A phenylalanine stood at the end of one of the target's strands, just before the chain turned back through an aspartate and a glycine. The target was a PqqD family protein from a Myxococcales bacterium, possibly a single domain of it, and its partner was a 79-residue minibinder. All structures and binding changes described here were predicted by computation, not observed in experiments.

Target sequence: MSQINLPQRSQMASFERFDGEMIVVKSDEAVMRVLNPVGAFIFERLDGRMNLNDLVQAITETFAVSPEVATADLERFIEDLSRRGLLAADRV

Starting binder sequence: QERAYRRFFRRALRIFQEEAREEGIDPRIDYIGLSAGPYDYDDYTEAEARALFERLRRFFRRFLRRLRERRERERERER

Co-folded model of the target and the binder:
Amino acid sequence: MSQINLPQRSQMASFERFDGEMIVVKSDEAVMRVLNPVGAFIFERLDGRMNLNDLVQAITETFAVSPEVATADLERFIEDLSRRGLLAADRV
Amino acid sequence: QERAYRRFFRRALRIFQEEAREEGIDPRIDYIGLSAGPYDYDDYTEAEARALFERLRRFFRRFLRRLRERRERERERER
């Protein structure tokens, strides 16, 4: 995971940022997903162009957290998104 | 200590959820995210909070409209 490209956002997901928070919805579900500021920061950057190390560095540069904390939190967050179907399947 | 921004945002969403329930739609709100700790910022003035509330309300109404239209099409196919 650490040396490969991160998964991309699902193209079925629509999102909009409301300054700090982000709301993500899939039109086929009656669920509104709410991401906090760092979650929104991450989700916006899951566009297939960054690997794990790039995003961890961006997090540490933007927020006052260690790379170790950022890495662990990012990996957990990616898993959370995957379980909710908010990441693209591996076909693009 | 809870920040005014985060408390405001969650409160607004609860209001919208209640409005949806009055229309017979029960959308679930699912908070996904990292610990709030050092990642969270920002306070809003009252004017900024009011403007944000109206933006959220328009977004939420659009979401509910799409859900309602989709459910109606599904019911018609099931008949």
């Amino acid at each position: 995971m650490s040396q490969i490209n991160l998964p991309q956002r699902s193209q079925m997901a629509s999102f909009e940022r409301f300054d700090g928070e982000m709301i993500v919805v899939k039109s086929d579900e009656a669920v509104m997903r709410v991401l906090n500021p760092v979650g929104a920061f991450i989700f916006e950057r899951l566009d297939g162009r960054m690997n794990l190390n790039d995003l961890v560095q961006a997090i540490t540069e933007t927020f006052a957290v260690s790379p170790e904390v950022a890495t662990a939190d990012l990996e957990r967050f990616i898993e959370d998104l995957s379980r909710r179907g908010l990441l693209a399947a591996d076909r693009v | 200590q809870e920040r005014a921004y985060r408390r405001f945002f969650r409160r607004a969403l609860r209001i919208f959820q209640e409005e949806a329930r009055e229309e017979g739609i029960d959308p679930r709100i699912d908070y996904i995210g990292l610990s709030a700790g050092p990642y969270d910022y920002d306070d809003y003035t009252e004017a900024e909070a009011r403007a944000l509330f109206e933006r959220l309300r328009r977004f939420f109404r659009r979401f509910l409209r799409r859900l309602r239209e989709r459910r109606e099409r599904e019911r018609e196919r099931e008949r």

That phenylalanine, F18, lay against L52, R55, L56 and F59 of the binder's second helix. The binder's strand, through R28, D30 and I32, paired backbone to backbone with the target's A30, M32 and V34. The loop that followed reached the target's helices, while the binder's first helix rested near the target's E21.

The first step combined R55Y, R62H and L67V. Against the starting design, the variant was predicted to bind more weakly. On the second helix, R55 and R62 had both formed salt bridges with the target's E16, and L67 had touched its A30. The variant could not be placed with confidence. Lost charge pairing was a plausible cause, since tyrosine is neutral and histidine mostly so, but no swap was tested alone.

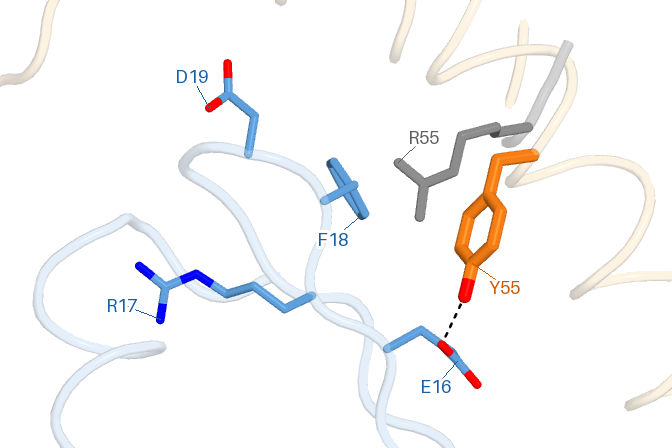
R55Y beside target E16, R17, F18 and D19, with the old side chain gray, the new one orange and the target's residues blue. In every panel, a dashed line is a polar contact in that particular model; the description keeps to bonds found in a majority of the models.

Y5L, D30Q and F63K together amounted to a predicted downgrade. The binder's Y5 had hydrogen-bonded to the backbone of target F18 and E21, its D30 had paired with target R33 and R84, and its F63 had covered target V25, A30 and M32. No reliable pose emerged. The swaps removed a hydroxyl, neutralized an acid and brought a charge to a nonpolar patch, any of which might have hurt.

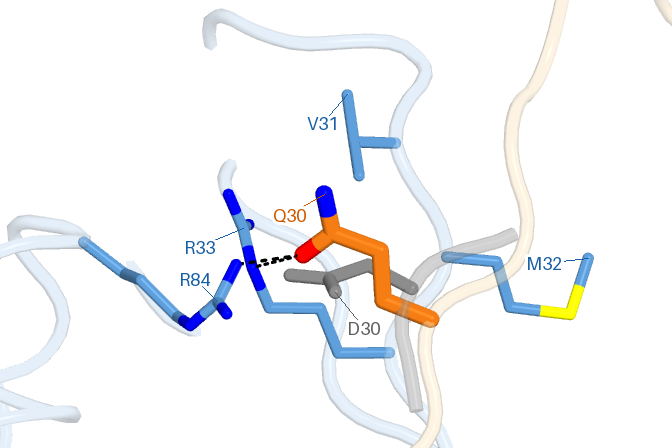
D30Q with target V31, M32, R33 and R84.

With L34V, modelled binding improved. Like leucine, valine at this loop position lay against the target's V38, D73 and F77 and kept a backbone hydrogen bond to N36. The unchanged contacts did not explain the gain, although a shorter, beta-branched residue may have suited the exit from the strand. L34V was carried forward.

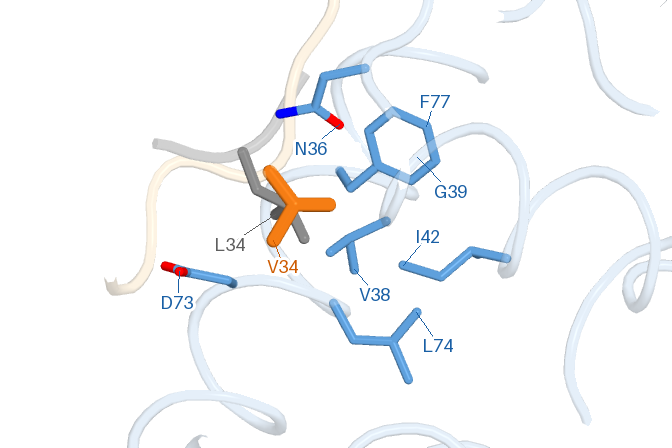
L34V among target N36, V38, G39, I42, D73, L74 and F77.

Next came D30A, L56A and R66K, and the variant was predicted to bind far more weakly than the best design so far. Alanine could neither replace D30's salt bridges to target R33 and R84 nor cover target F18 as L56 had. R66 had only grazed target S14. The alanines seemed the likelier culprits, though the variant's placement was too uncertain to tell.

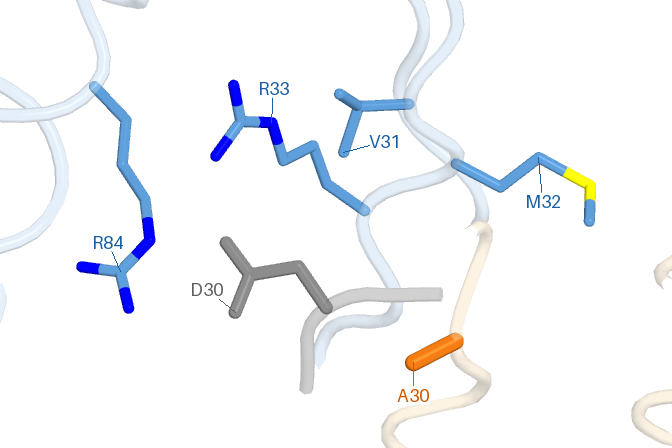
D30A, laid onto the earlier design's pose, with target V31, M32, R33 and R84.

P27E on its own was a large downgrade in the model. The proline, in the loop just before the binder's strand, had merely brushed target A30, so lost contacts hardly explained the result, and no dependable pose remained. Glutamate may have been unwelcome beside the target's nonpolar A30 and V31, or near its acidic D28 and E29.

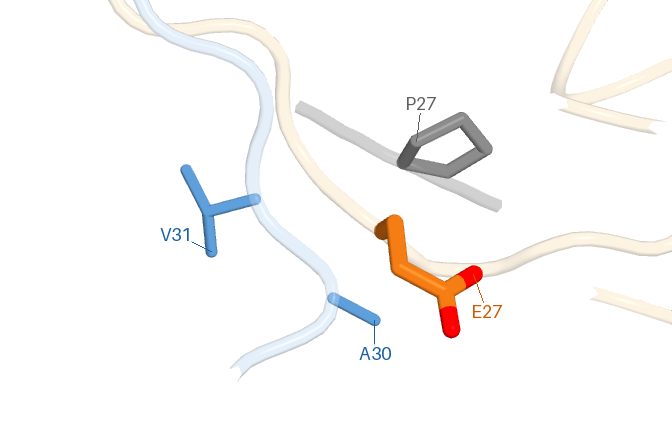
P27E beside target A30 and V31.

Under F9N, L52F and F59W, predicted binding held about level. On the binder's first helix, N9 gave up most of F9's packing against target F18, E21, I23 and V34, and on the second, F52 scarcely reached target F18. W59 left F18 but kept target E16, I23 and V25 and added S14 and F15, while the binder's F16 gained target A30, V31 and M32. Gains may have offset losses, and the swaps were not kept.

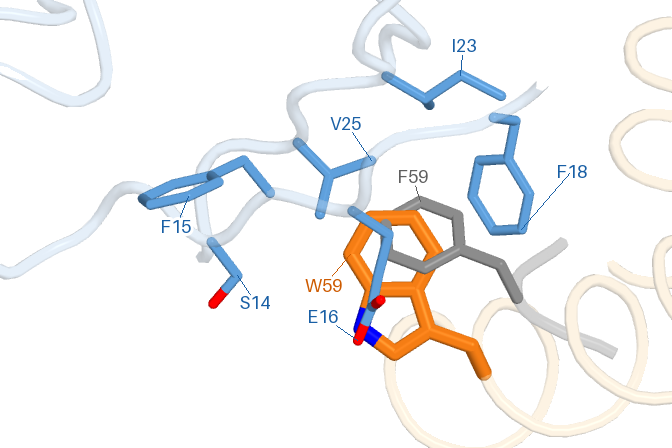
F59W against target S14, F15, E16, F18, I23 and V25.

The F59L variant, set against the best design so far, was expected to bind less tightly. The binder's F59 had spanned E16, F18, I23 and V25 across the target's strands, and with leucine the complex could not be modelled confidently. Because leucine is also hydrophobic, this isolated swap suggested that the patch needed the breadth of an aromatic ring.

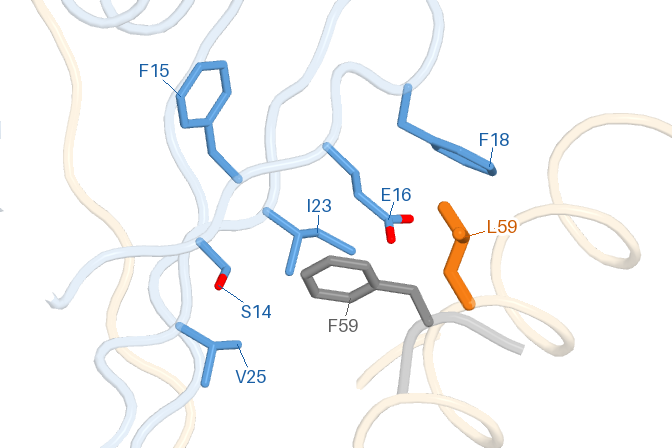
F59L against target S14, F15, E16, F18, I23 and V25.

F9Y, A36Y and L67E counted as a predicted downgrade. Tyrosine added a hydroxyl where the binder's F9 had nestled among target F18, E21, I23 and V34. Its loop residue A36 had made no lasting contact, and glutamate put a charge where L67 had met target A30. With no trustworthy pose, the cost could not be divided among them.

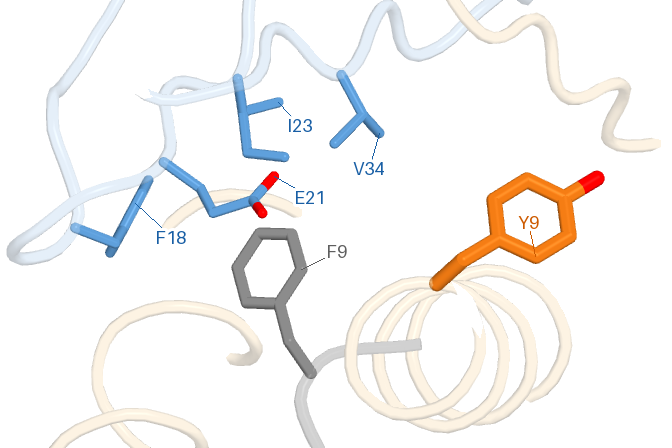
F9Y, laid onto the earlier design's pose, with target F18, E21, I23 and V34.

After P27G, R28Y and R70E, computed binding worsened sharply, and the binder's position became uncertain. R28 had paired through its backbone with target A30 and M32, and R70 had leaned on target D28. Glycine may have loosened the approach to the strand, and E70 may have been repelled by that aspartate. Removing R28's charge from the vicinity of target R33 did not rescue the combination.

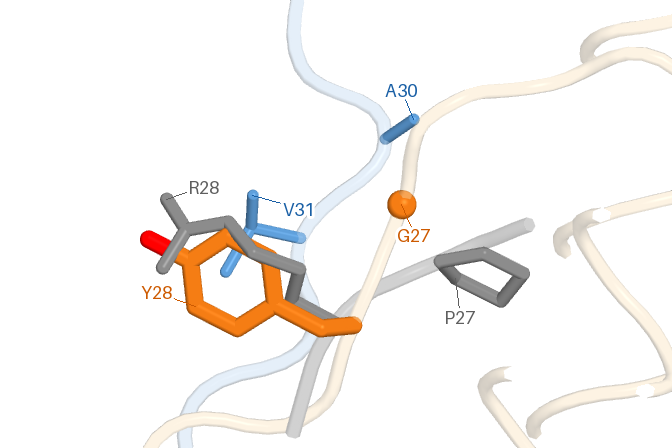
R28Y and P27G beside target A30 and V31.

The variant carrying F9Y, F59M and R66D was predicted to bind far more weakly than the best design so far, and it had no convincing pose. Position 9 again gained a hydroxyl, and an acid replaced the arginine that had skimmed target S14. Methionine offered no ring to cover target F18, I23 and V25, which agreed with the leucine result, although the other swaps may have contributed.

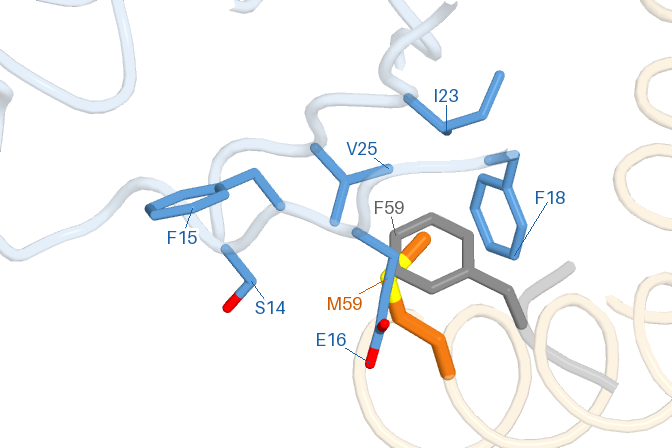
F59M against target S14, F15, E16, F18, I23 and V25.

Y5F, D30E and P38N made a large predicted upgrade. The binder's Y5 had by then only rested on target E21, and F5 reached D19 as well. E30 kept the strand pairing and the salt bridges to target R33 and R84, and added contact with V31. N38 lightly touched the target's F63, where proline had no longer held a steady contact. Glutamate's longer reach may have suited the arginines, but the credit belonged to the group, and all three swaps were carried forward.

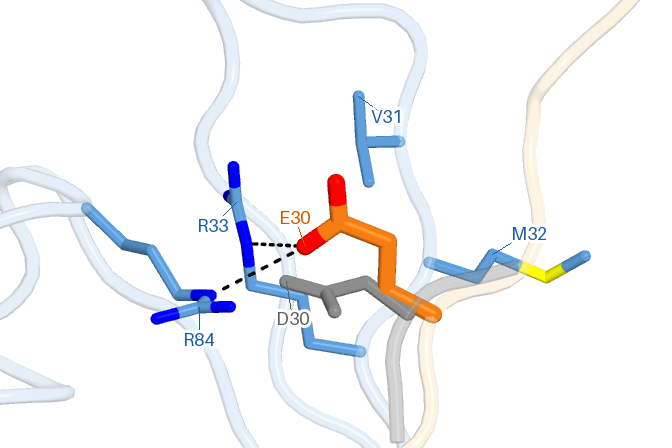
D30E with target V31, M32, R33 and R84.

With F5M, E30A and I32V, modelled binding fell steeply. The binder's A30 lost the salt bridges and the backbone bond to target V34. I32 had packed against target R33, L35, F77 and R84, whereas V32 only grazed R33 and V34. The first helix also appeared to shift: M5 moved toward target V34, L35 and N36, and the binder's F8 took over F9's contacts with target F18, E21 and I23. Shrinking two strand side chains probably loosened the pairing.

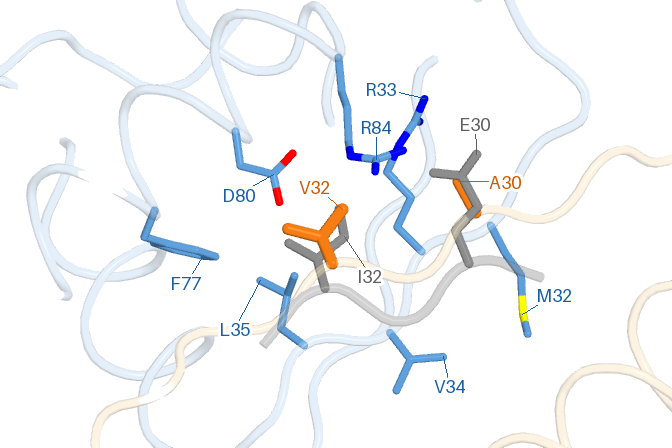
I32V and E30A with target M32, R33, V34, L35, F77, D80 and R84.

Y41E, F59G and F63N gave a variant expected to bind much more weakly than the best design so far. The binder's Y41 had hydrogen-bonded to target E21 and touched P37, while its F59 and F63 had covered a surface running from target F18 to M32. No pose could be trusted. Stripping away those rings presumably left nonpolar surface bare, and E41 may have faced a like charge.

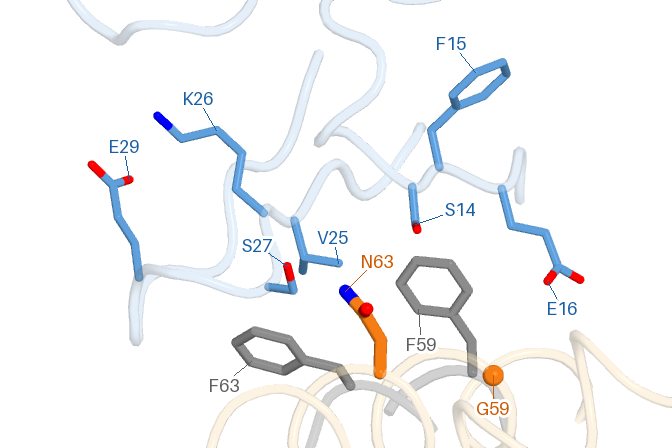
F63N and F59G, laid onto the earlier design's pose, with target S14, F15, E16, V25, K26, S27 and E29.

P27L, R28E and L56M were a large upgrade by prediction. Where proline had just reached target A30, L27 packed against A30, V31 and M32. E28 preserved the backbone pairing, and its charge may have suited the nearby target R33. M56 stayed on target F18 but lost I23, and the binder's Y41 and F63 let go of target P37 and A30, respectively. Leucine's added packing was the most visible gain, though its share was not isolated. All three swaps were retained.

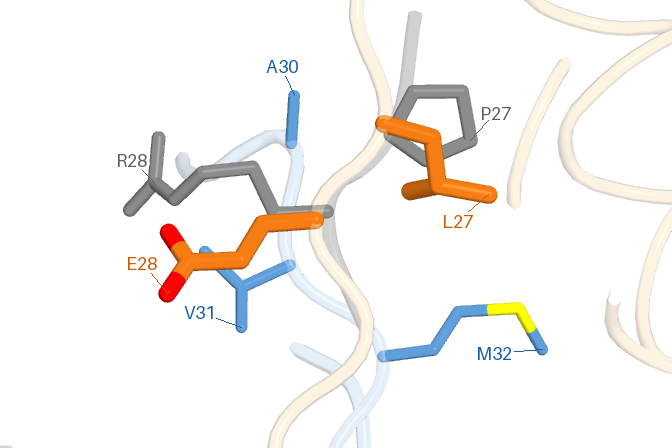
R28E and P27L beside target A30, V31 and M32.

Following I25Q, E28F and F59N, predicted binding dropped heavily and the placement was unreliable. The binder's I25 had made only glancing contact with target A30, and its E28 had lain along target V31. Small, polar asparagine was probably a poor substitute for F59 over target F18, I23 and V25, though the other swaps could have added to the loss.

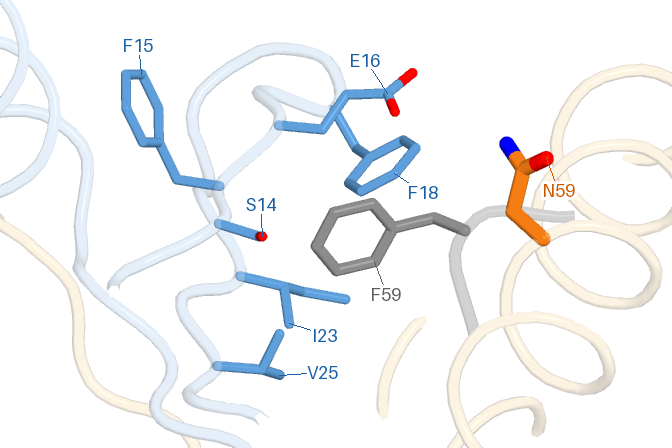
F59N, laid onto the earlier design's pose, with target S14, F15, E16, F18, I23 and V25.

The I32L variant and the best design so far were predicted to bind about equally. Leucine kept target R33, L35 and R84, lost F77 and added a backbone bond to N36. Elsewhere, the binder's S35 gained a hydrogen bond to target D73, among other small changes. The site seemed to accept either isomer, and isoleucine stayed.

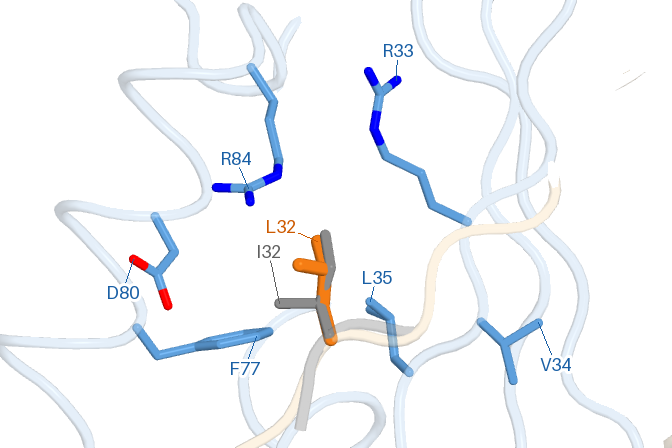
I32L with target R33, V34, L35, F77, D80 and R84.

Y41I was a large downgrade in computed binding. The loop tyrosine had lain on target D19 and hydrogen-bonded to E21, whereas isoleucine found no stable contact. The binder's Y39 also lost target D19, and its F9 lost target F18. The tyrosine therefore appeared to steady its neighbours around the target's turn, and it was left in place.

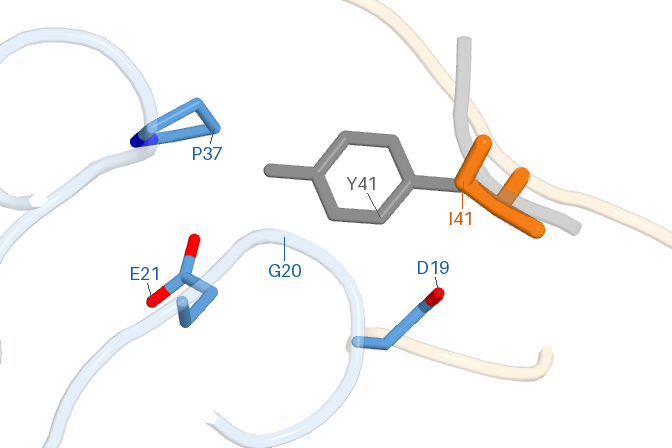
Y41I near target D19, G20, E21 and P37.

The best design overall carried Y5F, P27L, R28E, D30E, L34V, P38N and L56M. It had a confidently modelled interface and was predicted to bind far better than the start.

Final binder sequence: QERAFRRFFRRALRIFQEEAREEGIDLEIEYIGVSAGNYDYDDYTEAEARALFERMRRFFRRFLRRLRERRERERERER

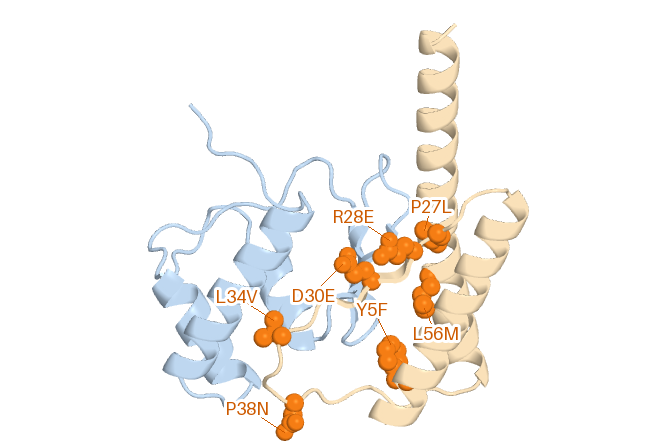
The whole final complex, with the target pale blue, the binder pale orange and the side chains that differ from the start as orange spheres.

The predictions favored a binder that paired a strand with the target's A30 to V34 and covered the nonpolar surface around its F18, I23 and V25. Single swaps gave the firmest guidance on the binder's side chains: a broad aromatic at 59, tyrosine at 41 facing the target's turn, valine over leucine at 34, and isoleucine or leucine at 32. Grouped swaps pointed, less certainly, to leucine at 27 and glutamate at 28, an acid at 30 for target R33 and R84, phenylalanine at 5 and 63, and arginines at 55 and 62 for target E16.

The changes to avoid, on the same predictions, were glutamate at 27, isoleucine at 41 and a side chain without a ring at 59. Every variant that removed the acid at 30 also fared worse, though always alongside other swaps.